Editing a nanobody against a DUF1905 protein

The target is a DUF1905 domain-containing protein from Aestuariimicrobium: MDLQFTAEVIEWRGPAPFYYAVVPNDEADLIAEVAQSIIYWGCVPTMATIGHHTYRTAMFPKLGTYRVPIRKNVREDLGIGVGDRIEVSLFLDV

The starting nanobody, numbered sequentially rather than by an antibody scheme: DVQLQASGGGSVQAGGSLRLSCVASQNISNDFITGWYRQVPGSQRERVALIVDEFVDYAGSVEGRFTISRDNAKNSIYLQMNNLKPEDSAVYYCRAMTRRDYWGQGTQVTVSS

Modelled complex:
């Protein structure tokens, strides 16, 4: 399954600062429907594409949607900051 | 194929600490999704902690008490478990995932009140 959407960039300040793209509600509902067979793992494996970067990662369910990690090298190369709205493409091998 | 060897389980009183280790038979680079899961008999296996690249994620029940880490030079994944509670008693499994899904054999953690 392939998804493309605009996401807001947020920061989580745990042990280290992490940047995430927040999946919009409509796309999150589609992911939840398709990923039922793998959701028992507490994450949804995905291939994320942001700009010219494609990388393997996992989506984490949080607050009724999903958060897609944005790697440090990707955000630094593209100048992505908290509060930005970015285009994200996801491939789910379901 | 990757083989995972889990260790570090044991018996401890509530409030105690344990450190689980998982050694892979070959290089587990940042391309692997790695983590720890646990299972109580009669229940489904549940996620405890995951590492994806520089990102870590914890189950809410262990956040603030458990710390996952990875040492790529030693092909190892660790779980530091502090302030243990009886409800943390389970078999703990390490996992490494890339194109295929690899599981360790499990290590028993028993926390007595």
């Amino acid at each position: 399954m392939d998804l493309q959407f605009t996401a807001e960039v947020i920061e989580w300040r745990g042990p280290a600062p992490f940047y995430y793209a927040v999946v919009p509600n409509d796309e999150a509902d589609l992911i939840a429907e398709v990923a039922q067979s793998i959701i028992y793992w507490g994450c949804v494996p995905t291939m994320a594409t942001i700009g010219h970067h494609t990388y393997r990662t996992a989506m984490f369910p949080k607050l009724g949607t999903y958060r897609v990690p944005i790697r440090k090298n990707v955000r630094e190369d593209l100048g992505i900051g908290v509060g930005d709205r970015i285009e994200v493409s996801l491939f789910l091998d379901v | 194929d990757v083989q995972l060897q889990a260790s570090g389980g044991g018996s401890v009183q509530a409030g105690g600490s344990l450190r689980l280790s998982c050694v892979a038979s070959q290089n587990i680079s940042n391309d692997f999704i790695t983590g720890w899961y646990r299972q109580v008999p009669g229940s489904q296996r549940e996620r405890v902690a995951l590492i994806v690249d520089e990102f870590v994620d914890y189950a809410g029940s262990v956040e603030g008490r458990f710390t996952i880490s990875r040492d790529n030079a030693k092909n190892s994944i660790y779980l530091q478990m502090n302030n243990l509670k009886p409800e943390d008693s389970a078999v703990y499994y390490c996992r490494a995932m890339t194109r295929r899904d690899y599981w360790g054999q499990g290590t028993q953690v028993t926390v007595s009140s």

Nothing here is measured in a lab: every structure and every effect on binding is a computed prediction.

1. Q: What do Asp53→Ile in CDR2 and Arg95→Pro in CDR3 do to the starting nanobody, our first reference? A: They are predicted to impair binding. Asp53 had a salt bridge to target Arg71, which isoleucine cannot make, and Arg95 lay against target Trp41. The variant has no reliable placement on the target, and either change could be responsible.

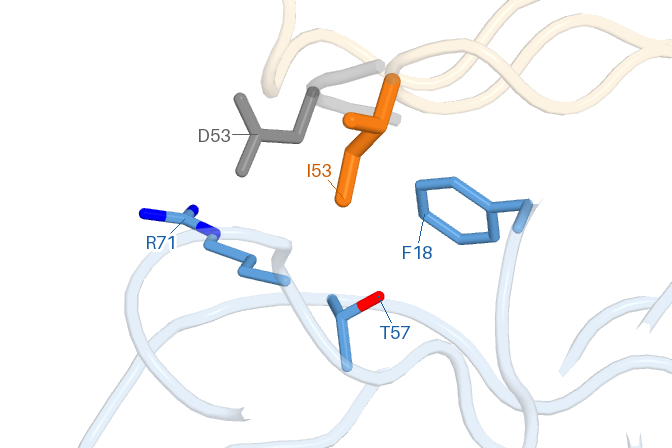
Asp53→Ile near target Phe18, Thr57 and Arg71, with the old side chain gray, the new one orange and target residues blue. Throughout, dashed lines are the polar contacts of just the one model drawn; the description keeps to bonds found in a majority of the models.

2. Q: How does Phe55→Trp in CDR2 fare? A: Predicted binding is reduced. Phe55 nestles among target Phe18, Tyr20, Pro69, Ile70 and Arg71. Tryptophan's double ring may be too large for this mostly nonpolar site, though no trustworthy complex emerges to show it.

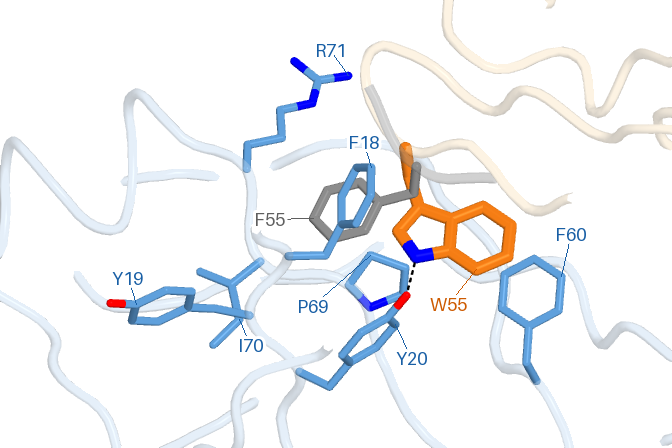
Phe55→Trp with target Phe18, Tyr20, Pro69, Ile70 and Arg71.

3. Q: What about Phe55→Leu with Asp101→Trp in CDR3? A: The pair is predicted to weaken binding. Leucine gives up the aromatic face of Phe55, while tryptophan adds bulk where Asp101 only grazed target Trp41. The binding geometry becomes uncertain, and the two effects cannot be separated.

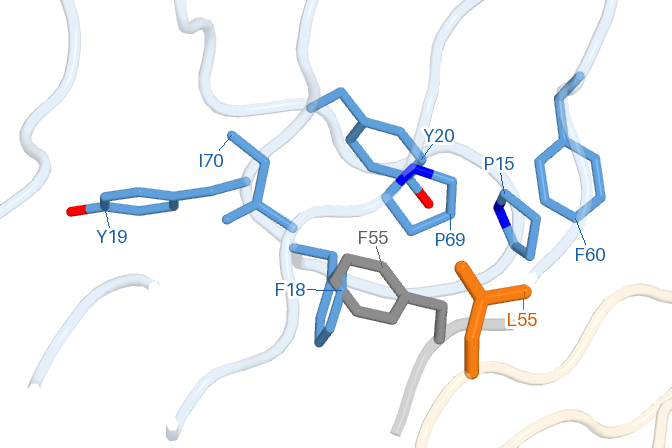
Phe55→Leu with target Phe18, Tyr20, Phe60 and Pro69.

4. Q: And Phe55→Trp together with its neighbour Glu54→Asp? A: Predicted binding falls, again without a dependable model of the complex. Glu54 hydrogen-bonded to the backbone of target Lys72, a reach that aspartate may lack. Trp55 is already unfavorable alone, so this says little about Asp54.

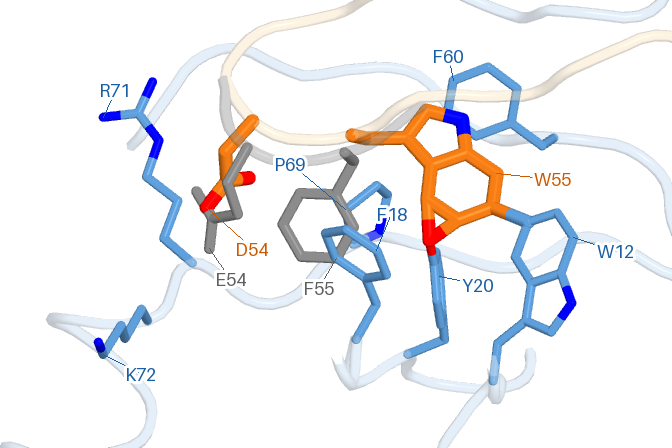
Phe55→Trp and Glu54→Asp with target Phe18, Tyr20, Arg71 and Lys72.

5. Q: What comes of Val56→Ala in CDR2 with Met97→Gly and Thr98→Tyr in CDR3? A: Together they are predicted to impair binding. Val56 touched target Phe18, Met97 rested on target Trp41 and Pro45, and Thr98 brushed target Arg56. Two side chains shrink and one grows, but with the new arrangement unresolved, none can be singled out.

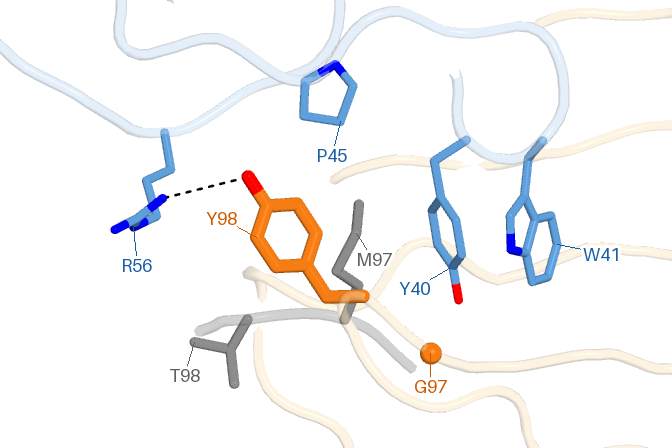
Met97→Gly and Thr98→Tyr with target Tyr40, Trp41, Pro45 and Arg56.

6. Q: How do Thr34→Val in CDR1 and Val56→Pro perform? A: They are predicted to improve binding, and both enter the reference. Position 34 makes no consistent target contact either way. Pro56 keeps valine's contact with target Phe18 and adds target Trp12, while Phe55 gains target Phe60, although Glu54 loses its hydrogen bond. Proline sits well against aromatic rings and may stiffen the loop, but its share is not isolated.

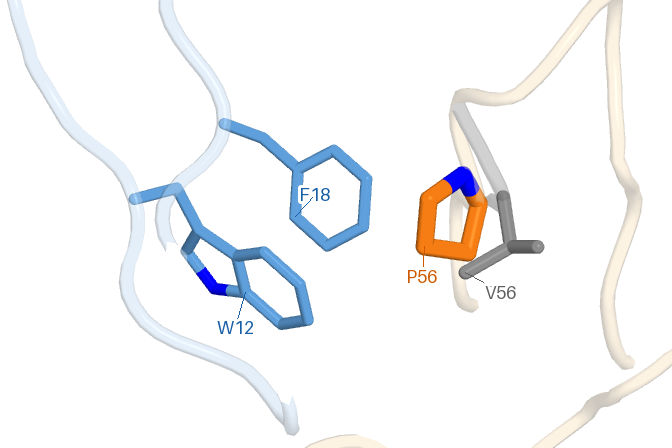
Val56→Pro with target Trp12 and Phe18.

7. Q: What is the effect of Glu54→Met and Asp101→Gly? A: Predicted binding is reduced. Methionine skims target Phe18 just as glutamate does in the reference. Asp101 now leans on target Trp41, and glycine gives that up, a plausible cost, though the pair also removes two negative charges.

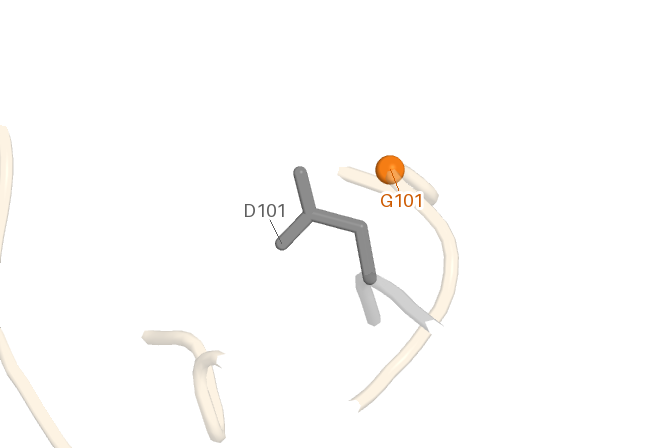
Asp101→Gly, with the old binder laid onto the new pose and no target residue close enough to draw.

8. Q: What does Met97→Gly do alone? A: It is predicted to strengthen binding and is carried forward. Met97 pressed against target Tyr40 and Trp41, which glycine hardly reaches. Elsewhere, Ile33 gains target Tyr40, Leu50 gains target Phe60, and Arg47 replaces Tyr37 in hydrogen-bonding to the backbone of target Trp41. Removing the side chain may let its surroundings settle. The same change appeared in step 5, with different partners and a different reference.

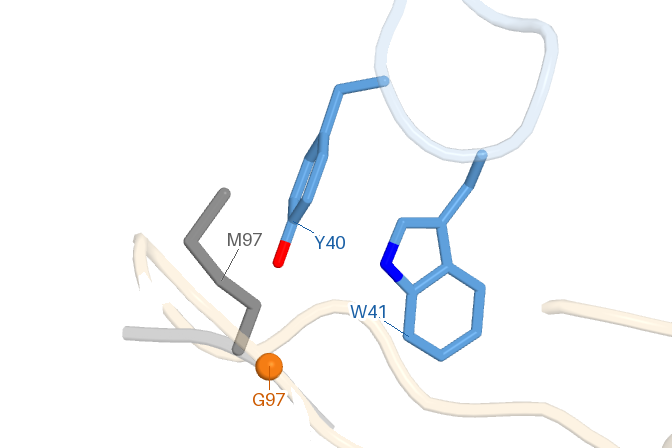
Met97→Gly with target Tyr40 and Trp41.

9. Q: What follows from Val34→Thr, Gly97→Phe and Thr98→Tyr? A: Predicted binding drops sharply. Position 34 stays marginal. Phe97 restores contact with target Tyr40 and Trp41, but Tyr98 loses the backbone hydrogen bond that Thr98 made to target Tyr40. Bulk at 97 may be unwelcome, as step 8 suggests, but any of the three could contribute.

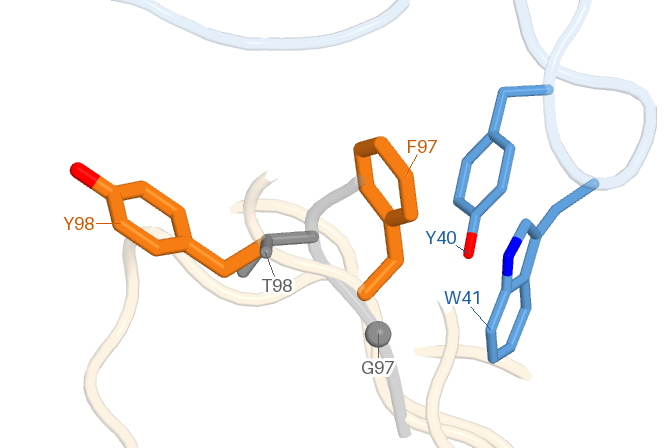
Gly97→Phe and Thr98→Tyr with target Tyr40 and Trp41.

10. Q: How about Asp31→Leu in CDR1 and Val52→Leu in CDR2? A: Predicted binding is improved, and the reference takes both. Neither residue at 31 holds a lasting target contact. The longer Leu52 keeps target Ala58 and Phe60 and reaches target Cys43 and Thr57, while Leu50 lets go of that cysteine. Broader nonpolar contact may help, but Leu31 could also act indirectly.

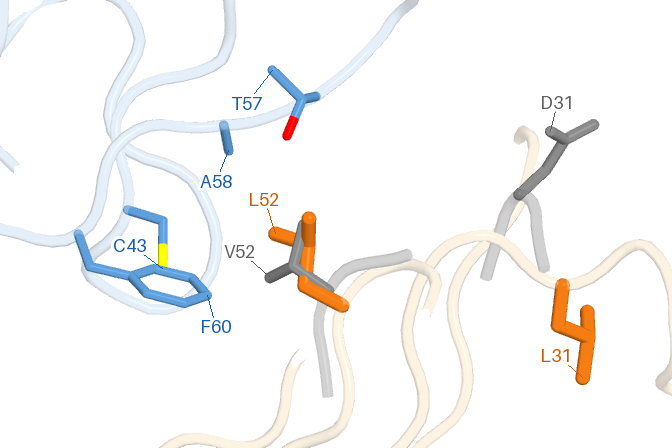
Val52→Leu and Asp31→Leu with target Cys43, Thr57, Ala58 and Phe60.

11. Q: What do Phe32→Lys in CDR1 and Thr98→Asn do? A: They are predicted to weaken binding. Phe32 lay along target Arg56 and Thr57, whereas lysine finds no stable partner, perhaps repelled by the arginine. Asn98 gains a backbone hydrogen bond to target Tyr40, but Asp53 loses its salt bridge to target Arg71.

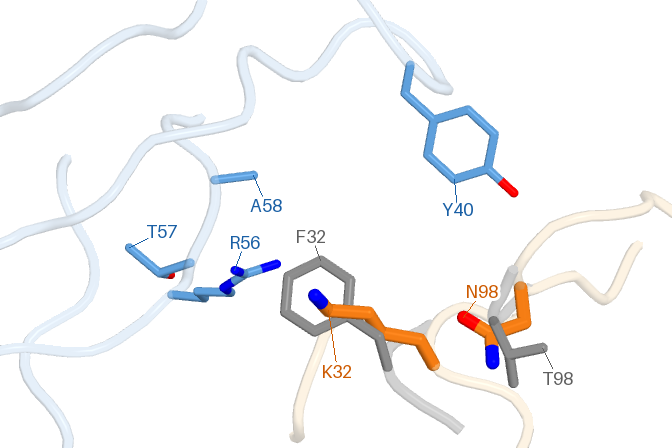
Phe32→Lys and Thr98→Asn with target Tyr40, Arg56 and Thr57.

12. Q: What happens with Phe32→Trp and Ile33→Leu, both in CDR1? A: Predicted binding is reduced. Trp32 still meets target Arg56 and Thr57, and Leu33 still meets target Tyr40 and Trp41. With the same partners on both sides, the contacts do not explain the result.

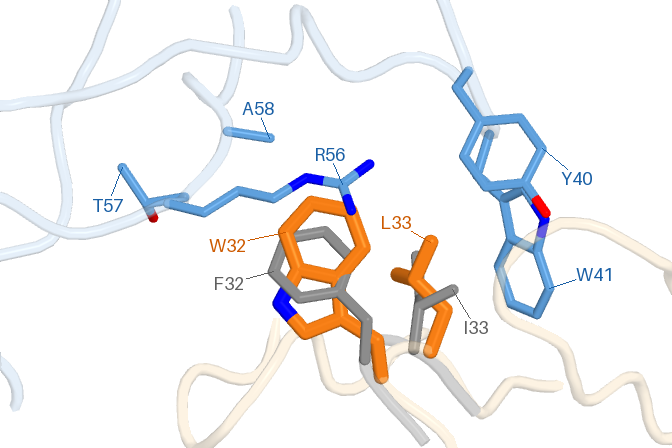
Phe32→Trp and Ile33→Leu with target Tyr40, Trp41, Arg56 and Thr57.

13. Q: And Ile33→Phe by itself? A: Predicted binding is essentially unchanged, so the reference keeps isoleucine. The ring retains target Tyr40 and Trp41 and adds target Cys43, while Leu52 slips off target Thr57. There appears to be room for a larger hydrophobic residue, with no clear reward.

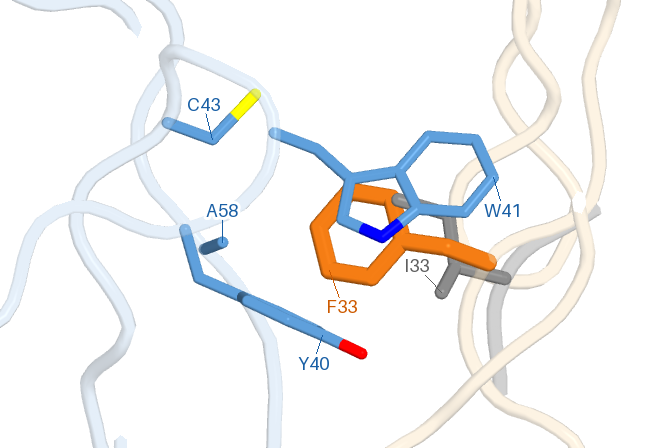
Ile33→Phe with target Tyr40, Trp41 and Cys43.

14. Q: What about Phe32→Trp with Leu50→Ile and Asp53→Trp in CDR2? A: The trio is predicted to impair binding severely. Trp32 loses hold of target Arg56 and Thr57, and Ile50 keeps target Trp41 but loses target Phe60. Trp53 trades the salt bridge to target Arg71 for glancing contacts. Each position gives something up, so the cost may be shared.

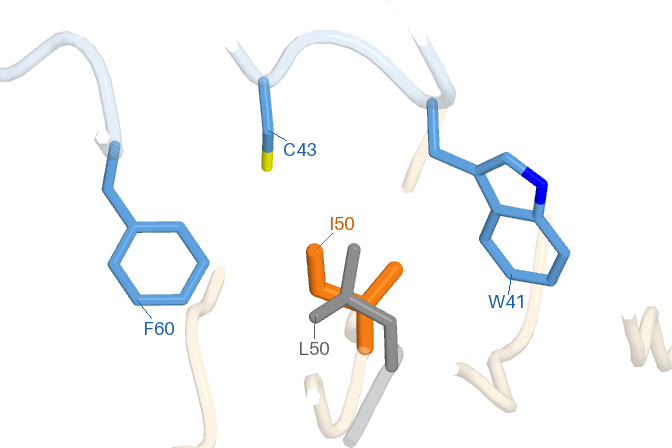
Leu50→Ile with target Trp41, Cys43 and Phe60.

15. Q: How do Leu52→Val, Arg95→Lys and Thr98→Glu fare? A: They are predicted to strengthen binding, and all three join the reference. Glu98 forms a salt bridge with target Arg56, where Thr98 only brushed target Tyr40. Lys95 lies against target Trp41 as arginine did. Val52 withdraws from target Cys43 and Thr57, but Leu50 regains the cysteine and Asp53 hydrogen-bonds to the threonine. The new charge pair is an attractive explanation, though untested alone.

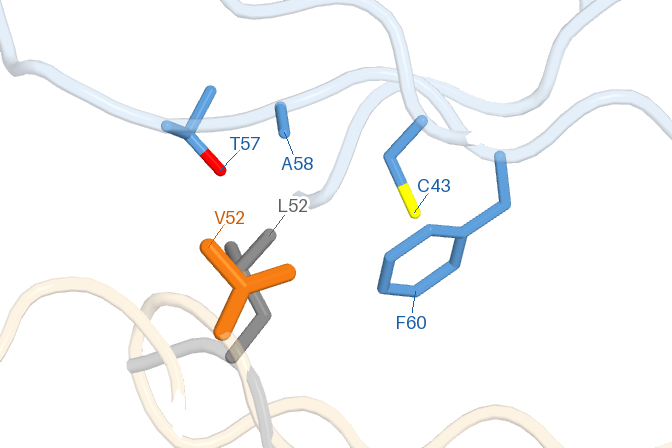
Leu52→Val with target Cys43, Thr57, Ala58 and Phe60.

16. Q: What does Tyr58→Ser in CDR2 do? A: Predicted binding goes down. Tyr58 rested against target Trp12, while the small serine only just reaches target Lys62. Asp53 also loses its hydrogen bond to target Thr57, suggesting that the aromatic contact helps seat the whole loop.

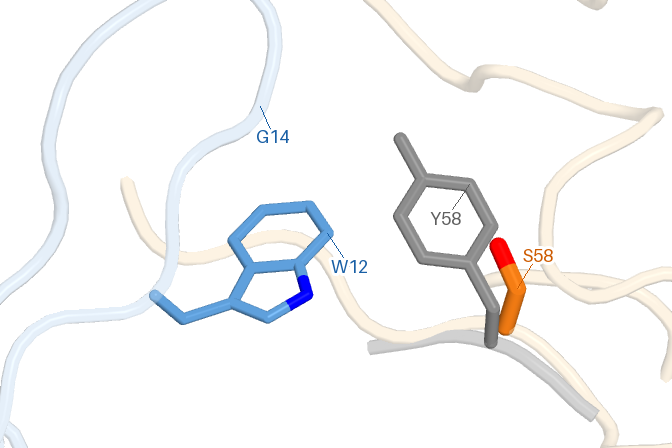
Tyr58→Ser with target Trp12 and Gly14.

17. Q: What is the effect of Pro56→Leu? A: It is predicted to weaken binding greatly. Leucine still touches target Phe18, and Glu54 regains its bond to the backbone of target Lys72. However, Leu50, Val52 and Asp53 lose interactions with target Cys43, Ala58 and Thr57, respectively. Proline's value probably lies in shaping CDR2, which also fits step 6.

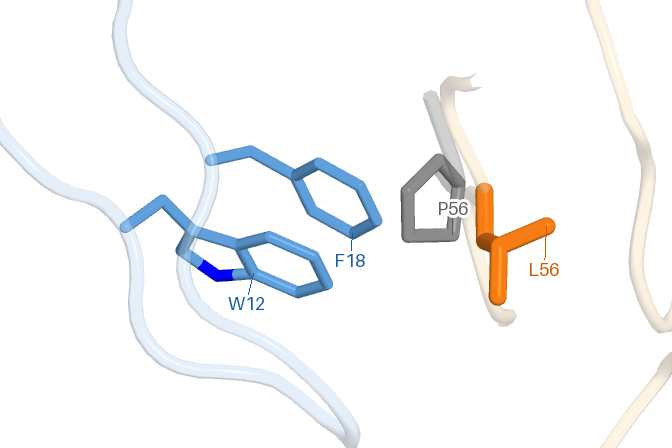
Pro56→Leu with target Trp12 and Phe18.

18. Q: What comes of Gly35→Ile in CDR1 with Glu98→Phe and Asp101→Phe? A: Predicted binding is much reduced. Ile35 presses on target Trp41, which glycine scarcely touched. Phe98 meets target Pro45 and Arg56 but cannot keep the salt bridge, and Phe101 loses aspartate's hydrogen bonds to target Tyr40 and Trp41. The nanobody shifts, taking Ile33 off both rings. Added bulk and lost polar bonds may both matter.

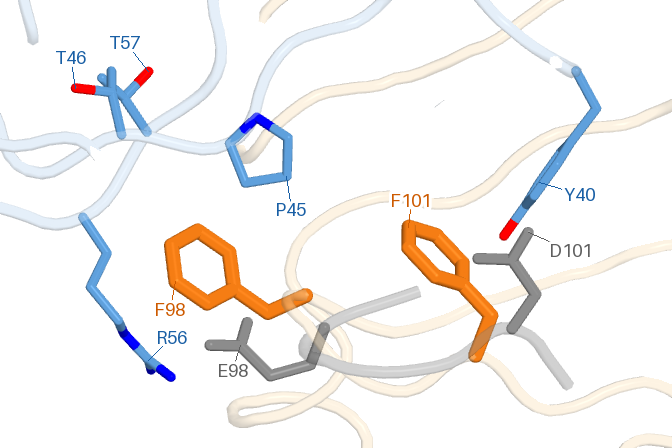
Glu98→Phe and Asp101→Phe with target Tyr40, Pro45 and Arg56, the old binder laid onto the new pose.

The best design is the reference from step 15, carrying Asp31→Leu, Thr34→Val, Val56→Pro, Arg95→Lys, Met97→Gly and Thr98→Glu. Its modelled interface is confident, and its predicted binding is far better than the start's.

Its sequence: DVQLQASGGGSVQAGGSLRLSCVASQNISNLFIVGWYRQVPGSQRERVALIVDEFPDYAGSVEGRFTISRDNAKNSIYLQMNNLKPEDSAVYYCKAGERRDYWGQGTQVTVSS

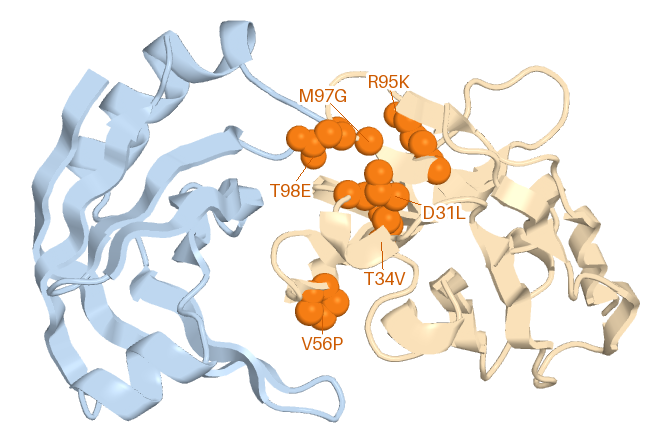
The final complex, with the target pale blue, the binder pale orange and side chains that differ from the start as orange spheres.

What does this target want? The predictions favor hydrophobic side chains of the right size against its aromatic patches. In CDR2, that means Phe55 among target Phe18, Tyr20, Phe60 and Pro69, Tyr58 against target Trp12, and Pro56 apparently holding the loop in shape. Leu50 and a valine or leucine at 52 cover target Phe60. Target Tyr40 and Trp41 take isoleucine or phenylalanine at 33, with Phe32, Tyr37, Arg47 and Lys95 alongside and a glycine at 97.

Around these, the favored design places acidic residues: Asp53, Asp57 and Glu98 pair with target Arg71, Lys62 and Arg56, respectively, and Asp101 hydrogen-bonds to target Tyr40 and Trp41. None of these is tested alone, so their individual worth is less certain.

The predictions argue most directly against tryptophan at 55, leucine at 56, serine at 58 and keeping methionine at 97. Combined changes also caution against replacing Phe32 or trading the acidic residues for bulky hydrophobic ones.